# Side chains at the interface between a nanobody and an FHA domain

The target was an FHA domain-containing protein from Spirochaetota, and the sequence used may represent just one domain of it. The binder was a 124-residue nanobody (VHH).

Target sequence: MSKEFKFPDNVFLEIAKGSGTGKKFPLTEKSMSIGRAQDCTVTIESEFISRRHAQIVFRCGHFTIIDLASRNKTKVNGHSHLEKNLKHLDIIAIGDTELVFNWPDQESYTREYLSPDEKNPH

Starting nanobody: QVQLVESGGGLVQTGDSLRLSCAASGRTFSINIMGWFRQAPGKERELVAAINWNAGNTYYADFAKGRFTISRDNAKNMLYLRMSSLKPEDTAVYYCAARTFTIEGGKLILYDYWGQGTQVTVSS

Residues are numbered sequentially along each chain, with no antibody numbering scheme. Nothing was assayed: all structures and all effects on binding were predicted by a model.

The site on the target combined strands and loops. It included the stretch from Ile66 to Lys73, a second stretch from Ser80 to Glu83, and nearby Arg52 and Gln55. The starting nanobody met it mainly through its CDR2 and CDR3 loops. Each variant was built on the best design so far, called the working design, and was compared with it.

## 1. N52L+N57W

N52L+N57W: probably a far worse binder. In the binder's CDR2, Asn52 had packed against the target's Ala69 and hydrogen-bonded to its backbone, while Asn57 had bonded to the backbone of the target's Ser70 and Arg71. The variant could not be placed on the target with confidence. Larger, hydrophobic side chains may have fitted poorly against this exposed backbone, although the two changes could not be judged separately. The starting design was kept.

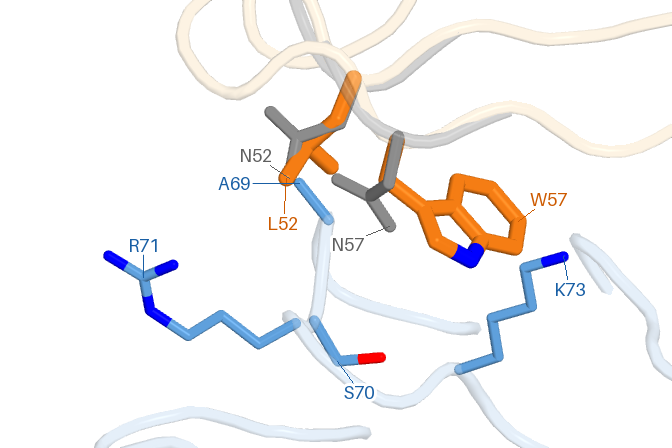
N52L+N57W laid onto the earlier design's pose, with old side chains in gray, new ones in orange and the target's Ala69, Ser70, Arg71 and Lys73 in blue. Each close-up shows one of several predicted models, with close polar atoms joined by dashes; the text goes by what most predictions agree on, which may be fewer bonds.

## 2. L108F

Incorporating L108F was predicted to reduce affinity. Leu108, in the binder's CDR3, had rested on the target's Gln55 and Leu68 and made a backbone hydrogen bond to Gln55. With phenylalanine, no reliable pose emerged. Both side chains are hydrophobic, so the difficulty may have been the size and flat shape of the ring. Leucine stayed.

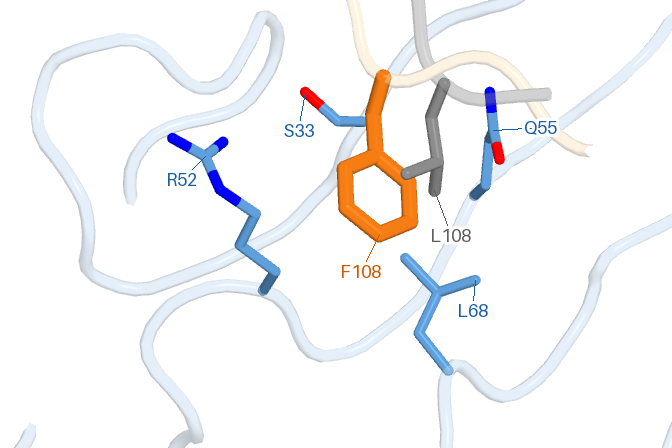
L108F with the target's Ser33, Arg52, Gln55 and Leu68.

## 3. T58S

Carrying T58S, the nanobody probably bound about as well as the working design. The binder's Thr58, in CDR2, had hydrogen-bonded through its backbone to the target's Lys73, and serine did the same. A main-chain bond can survive the loss of a side-chain methyl group, which would explain the tolerance. With no gain, the change was not adopted.

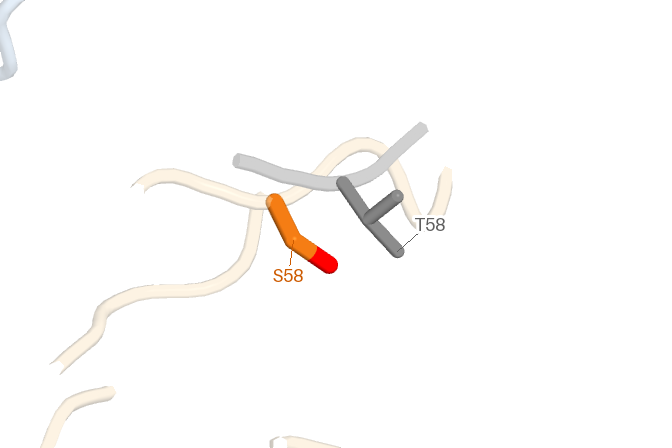
T58S, with no target residue close enough to be drawn.

## 4. Y59K+L108I

Y59K+L108I greatly weakened predicted binding. Tyr59, in the binder's CDR2, had hydrogen-bonded to the target's Asp67 and lain against Lys73, Ser80 and Leu82, while the binder's Leu108 had contacted the target's Gln55 and Leu68. The variant's position on the target was uncertain. Lysine removed a broad ring and could have brought a positive charge near the target's Lys73, whereas isoleucine only moved a branch point. That made Y59K the likelier cause on chemical grounds, but the pair could not establish it. Both were discarded.

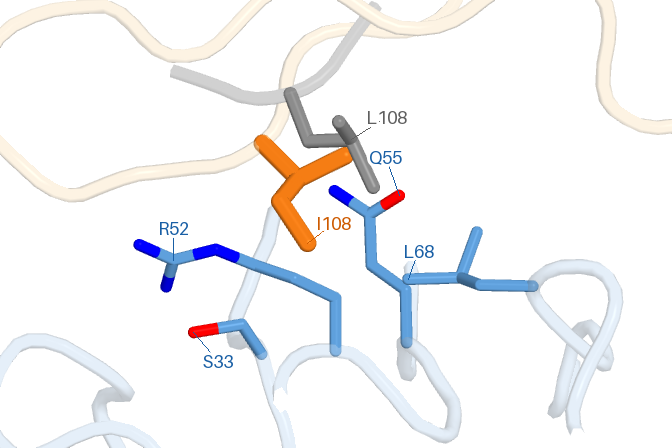
The L108I change with the target's Ser33, Arg52, Gln55 and Leu68.

## 5. G106P

G106P: probably a worse binder. The binder's Gly106, in CDR3, had made no steady contact with the target, yet the proline variant lacked a trustworthy pose. Lost contacts therefore did not explain the result. Proline restricts the backbone far more than glycine does, and with these neighbors it may have favored an unsuitable loop shape. The working design was unchanged.

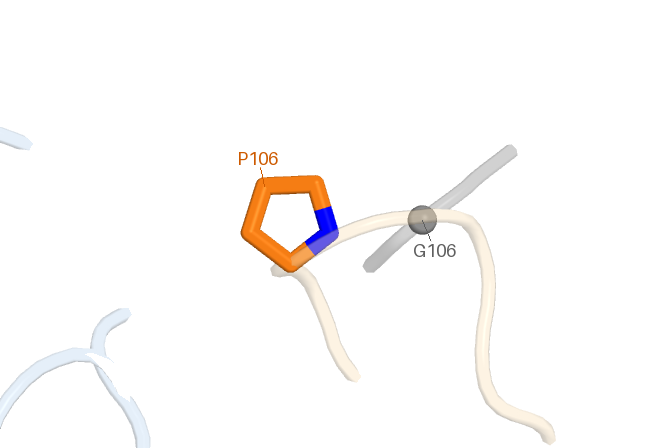
G106P laid onto the earlier design's pose, with no target residue close enough to be drawn.

## 6. R99Y

Incorporating R99Y was expected to lower affinity. Arg99, in the binder's CDR3, had formed the starting interface's only salt bridge, with the target's Glu83. The tyrosine variant gave no dependable model of the complex. Tyrosine can donate a hydrogen bond but has no positive charge, so the loss of the ion pair was a plausible cause. Arginine was retained.

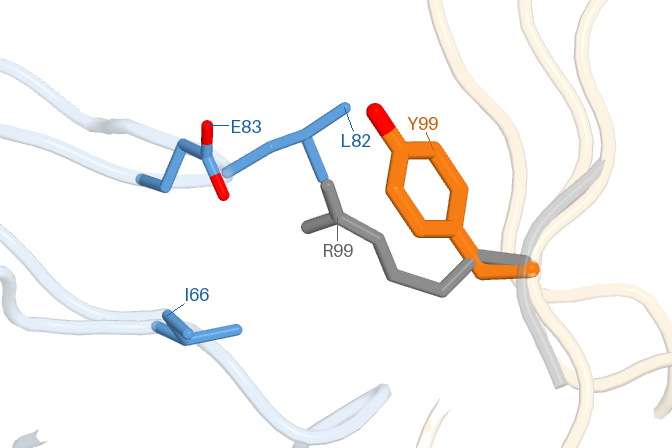
R99Y laid onto the earlier design's pose, with the target's Ile66, Leu82 and Glu83.

## 7. Y59P+I103V

Carrying Y59P+I103V, the nanobody was probably a much weaker binder than the working design. The binder's Tyr59 had contacted the target's Asp67, Lys73, Ser80 and Leu82, whereas Ile103, in CDR3, had only grazed the target's Arg52. No convincing pose was found for the variant. Proline could not cover the surface that tyrosine had, and it may also have distorted the backbone. Position 59 had more to lose, though its effect was not isolated. Neither change was kept.

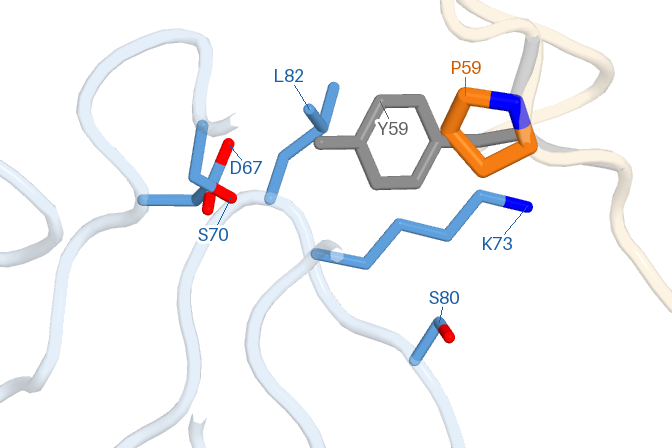
The Y59P change laid onto the earlier design's pose, with the target's Asp67, Ser70, Lys73, Ser80 and Leu82.

## 8. N52S

N52S strengthened predicted binding to the target. The binder's Ser52 still packed on the target's Ala69 but lacked the hydrogen bond that asparagine had made to that residue's backbone. Two other packing contacts also disappeared: the binder's Ile33 with the target's Ala69, and the binder's Leu108 with the target's Gln55.

These losses did not explain an improvement. A smaller side chain may have let CDR2 sit more comfortably, which would also fit the poor result for the variant containing leucine here. N52S entered the working design.

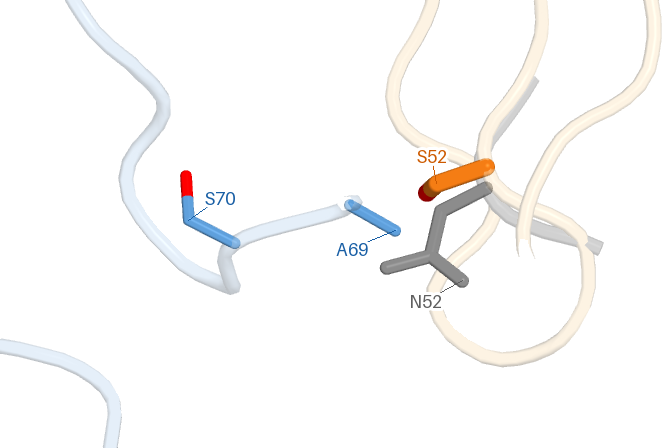
N52S with the target's Ala69 and Ser70.

## 9. T58W

T58W: probably a worse binder. The backbone hydrogen bond from the binder's Thr58 to the target's Lys73 was lost, and tryptophan made only a glancing contact with that lysine. Since serine had preserved the bond, the large ring may have shifted the main chain without finding useful packing of its own. Threonine stayed.

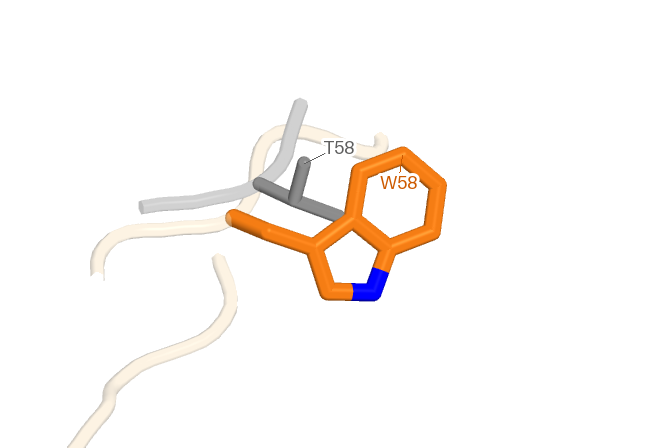
T58W, with no target residue near enough to be drawn.

## 10. N32M+L108Q

Incorporating N32M+L108Q was predicted to reduce affinity. In the binder's CDR1, Asn32 had just brushed the target's Ala69, and methionine now packed on the target's Leu68. The binder's Leu108 had been lying against the target's Arg52 and Leu68. Glutamine lost both contacts and kept only the backbone bond to the target's Gln55. The loss of hydrophobic packing may have outweighed methionine's new contact, but neither change was tested alone. The pair was dropped.

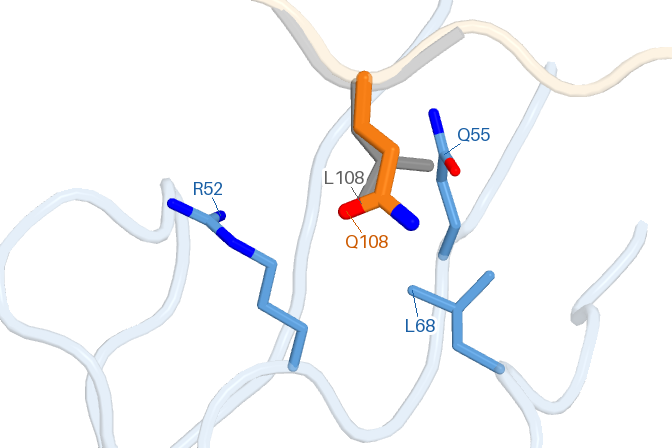
The L108Q change with the target's Arg52, Gln55 and Leu68.

## 11. Y59G

Carrying Y59G, the nanobody probably bound far more weakly than the working design. In that design, the binder's Tyr59 had hydrogen-bonded to the target's Asp67 and packed on Lys73 and His81. Glycine left the pose undetermined. This single change showed that the position mattered in the predictions, although it removed ring and hydroxyl together and could not distinguish their roles. Tyrosine was retained.

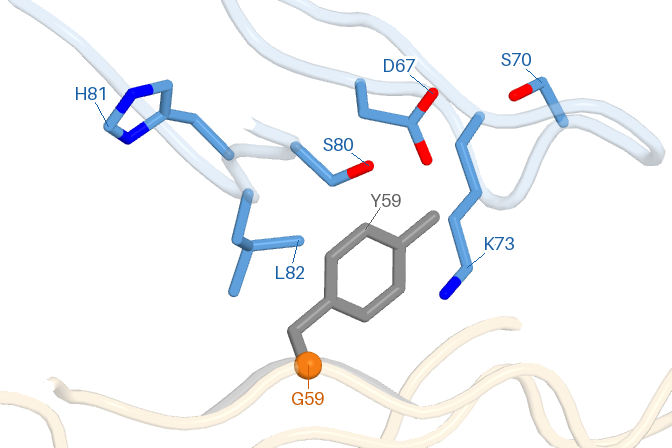
Y59G laid onto the earlier design's pose, with the target's Asp67, Ser70, Lys73, Ser80, His81 and Leu82.

## 12. Y59D

Y59D sharply weakened predicted binding. The contacts of the binder's Tyr59 with the target's Asp67, Lys73 and His81 gave way to a complex that could not be modelled reliably. Aspartate might pair with a lysine, but it offers little packing surface and could be repelled by the target's Asp67. All four variants with a nonaromatic residue here had fared badly, suggesting that the ring was important. The change was set aside.

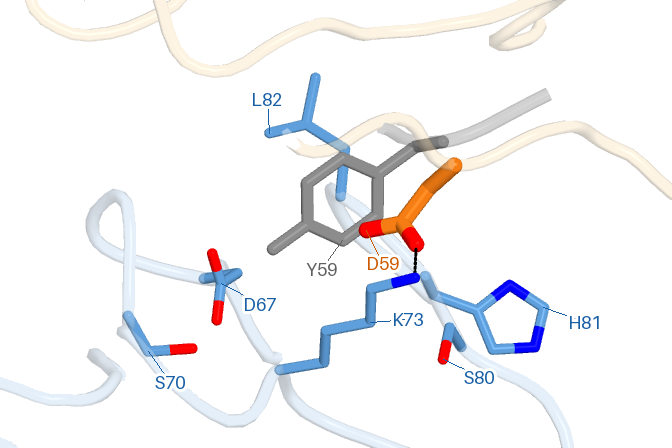
Y59D with the target's Asp67, Ser70, Lys73, Ser80, His81 and Leu82.

## 13. A55N

A55N: probably a better binder. The binder's Ala55, in CDR2, had made no steady contact with the target. Asparagine hydrogen-bonded to the backbone of the target's Ala69 and Ser70. A short amide suits an exposed loop backbone because it can both donate and accept hydrogen bonds, and these new bonds plausibly accounted for the gain. A55N joined N52S in the working design.

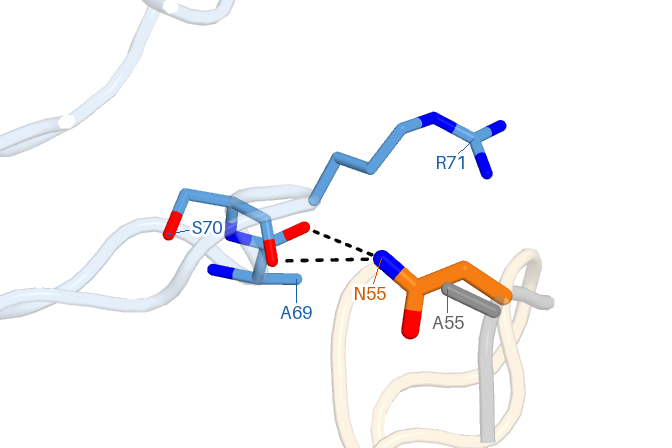
A55N with the target's Ala69, Ser70 and Arg71.

## 14. I33L+A50V

Incorporating I33L+A50V was expected to reduce affinity greatly. The binder's Ile33, in CDR1, had packed on the target's Leu82, which Ala50, in CDR2, had touched only lightly. The variant had no well-supported pose. Both changes preserved hydrophobic character, but one altered branching and the other added bulk beside the same target residue. The fit there may have been too close to allow this, though either change could have been responsible. Both were discarded.

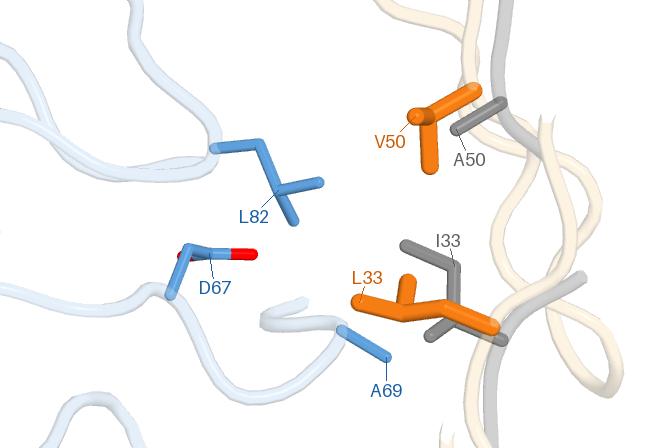
I33L+A50V with the target's Asp67, Ala69 and Leu82.

## 15. G106P+L108I

Carrying G106P+L108I, the nanobody was probably a stronger binder than the working design. Where the binder's Gly106 had made no steady contact, proline formed a backbone hydrogen bond to the target's Ser33. The binder's Ile108 kept leucine's packing on the target's Arg52 and Leu68 and its backbone bond to Gln55, and it also reached Ser33. Elsewhere, the binder's Ile33 regained the target's Ala69, while the binder's Asn32 lost a bond to the backbone of the target's Leu68 and the binder's Leu110 lost its packing on that same leucine.

Both changes had appeared in poorer variants, G106P alone and L108I with Y59K. Proline's effect may have depended on the neighboring isoleucine or on the CDR2 changes adopted since, so neither member of the pair could take the credit alone. Both were carried forward.

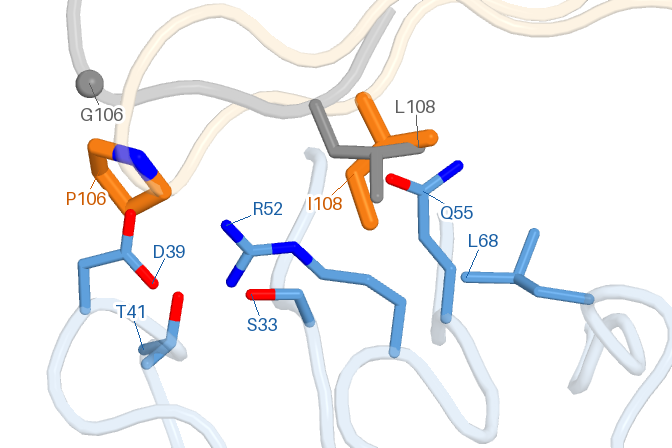
G106P+L108I with the target's Ser33, Asp39, Thr41, Arg52, Gln55 and Leu68.

## 16. Y59W

Y59W strengthened predicted binding. The binder's Tyr59 had by now been packing on the target's Lys73, Ser80, His81 and Leu82. Tryptophan kept all of these contacts but lost the hydrogen bond to the target's Asp67. That bond thus appeared dispensable, and the larger ring may have covered the same patch more fully. Together with the earlier variants, this pointed to aromatic surface as the main requirement. Y59W was added to the working design.

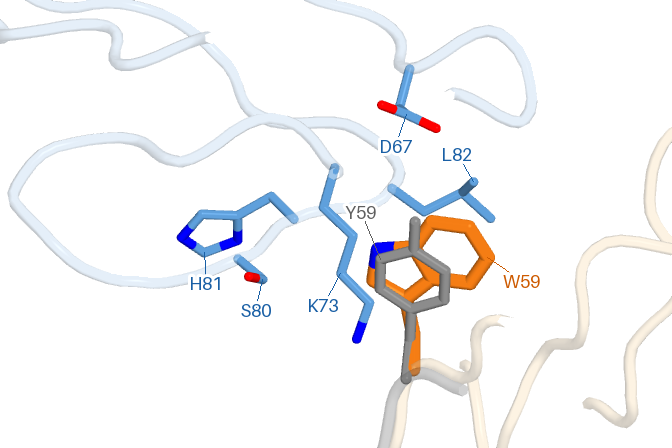
Y59W with the target's Asp67, Lys73, Ser80, His81 and Leu82.

## 17. L110E

L110E: probably a far worse binder. Leu110, in the binder's CDR3, had packed on the target's Ile66. Glutamate found no steady contact, and the pose shifted. The binder's Trp59 lost the target's Ser80, and its Ile103 and Ile108 lost the target's Arg52. New contacts did not make up for this: the binder's Arg99 bonded to the backbone of the target's Asp67, its Lys107 made a backbone bond to the target's Gln55, and its Ile108 packed on the target's Val57. The cost of stripping water from a charge beside a hydrophobic residue may have driven the shift. Leucine stayed.

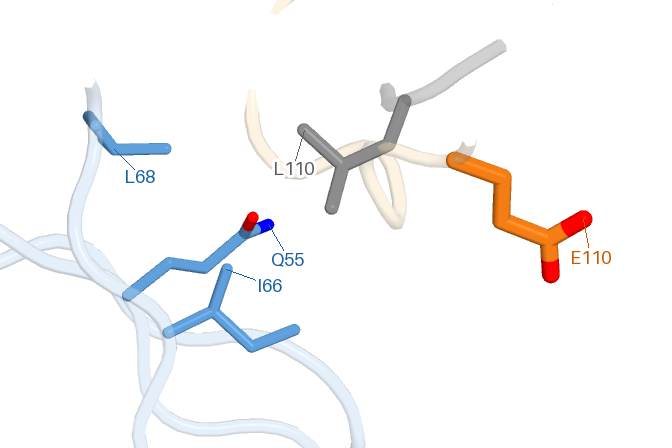
L110E with the target's Gln55, Ile66 and Leu68.

## 18. F101L+I103T

Incorporating F101L+I103T was predicted to leave affinity about the same. In the binder's CDR3, Leu101 packed on the target's Leu68 as phenylalanine had, while Thr103 lost isoleucine's contact with the target's Arg52. The binder's Leu110 also regained the target's Leu68. The positions may have been tolerant, or a loss and a gain may have cancelled. The pair was not adopted.

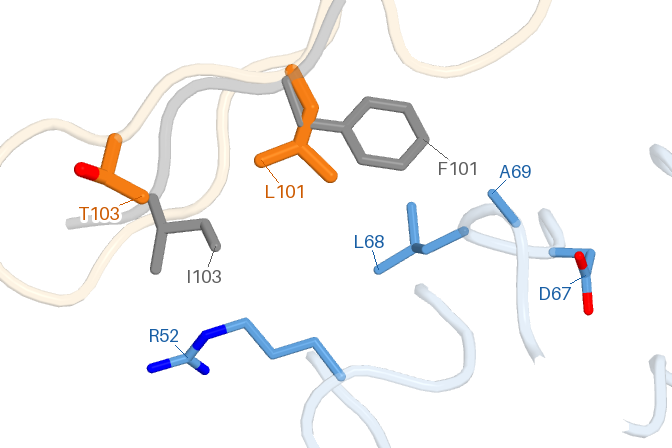
F101L+I103T with the target's Arg52, Asp67, Leu68 and Ala69.

## The final design and what the target favored

The best design was variant 16, carrying N52S+A55N+Y59W+G106P+L108I. It was predicted to bind far better than the starting nanobody, and its interface was modelled with confidence.

Final nanobody: QVQLVESGGGLVQTGDSLRLSCAASGRTFSINIMGWFRQAPGKERELVAAISWNNGNTWYADFAKGRFTISRDNAKNMLYLRMSSLKPEDTAVYYCAARTFTIEGPKIILYDYWGQGTQVTVSS

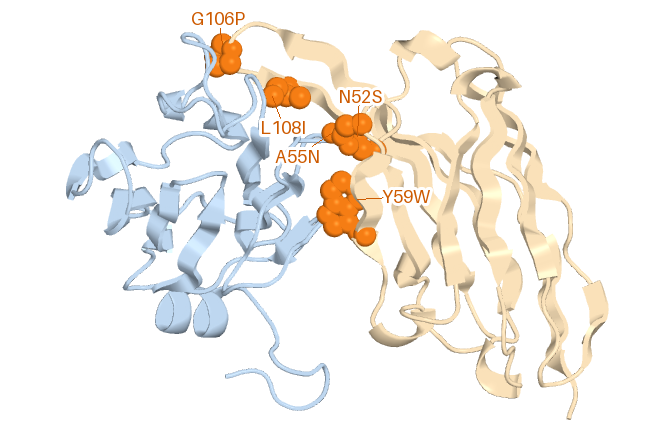
The whole final complex, with the target in pale blue, the binder in pale orange and the side chains that differ from the start as orange spheres.

In CDR2, the predictions favored a large aromatic residue at binder position 59, with tryptophan the best of those tried, against the target's Lys73 and Ser80 to Leu82. They favored short polar side chains along the target's Ala69 to Arg71: asparagines at binder positions 55 and 57 bonded to that backbone, with a small serine nearby at 52. Binder position 58 reached the target's Lys73 through its main chain and accepted threonine or serine.

In CDR3, they favored a positive charge, the binder's Arg99, opposite the target's Glu83, along with hydrophobic packing. The binder's Leu110 covered the target's Ile66, and its Ile108 lay against the target's Ser33, Arg52, Gln55 and Leu68 while bonding through its backbone to Gln55. Proline at binder position 106 was favored only with Ile108 in the later design. The binder's Phe101 met the target's Leu68, and its Ile103 and the backbone of Gly105 met the target's Arg52, although positions 101 and 103 tolerated a joint change to smaller residues.

The predictions argued against nonaromatic residues at binder position 59, tryptophan at 58, loss of the charge at 99, phenylalanine at 108 and glutamate at 110. Less directly, the paired changes argued against bulk at 52 and 57, glutamine at 108, and reshaping the binder's Ile33 and Ala50 beside the target's Leu82.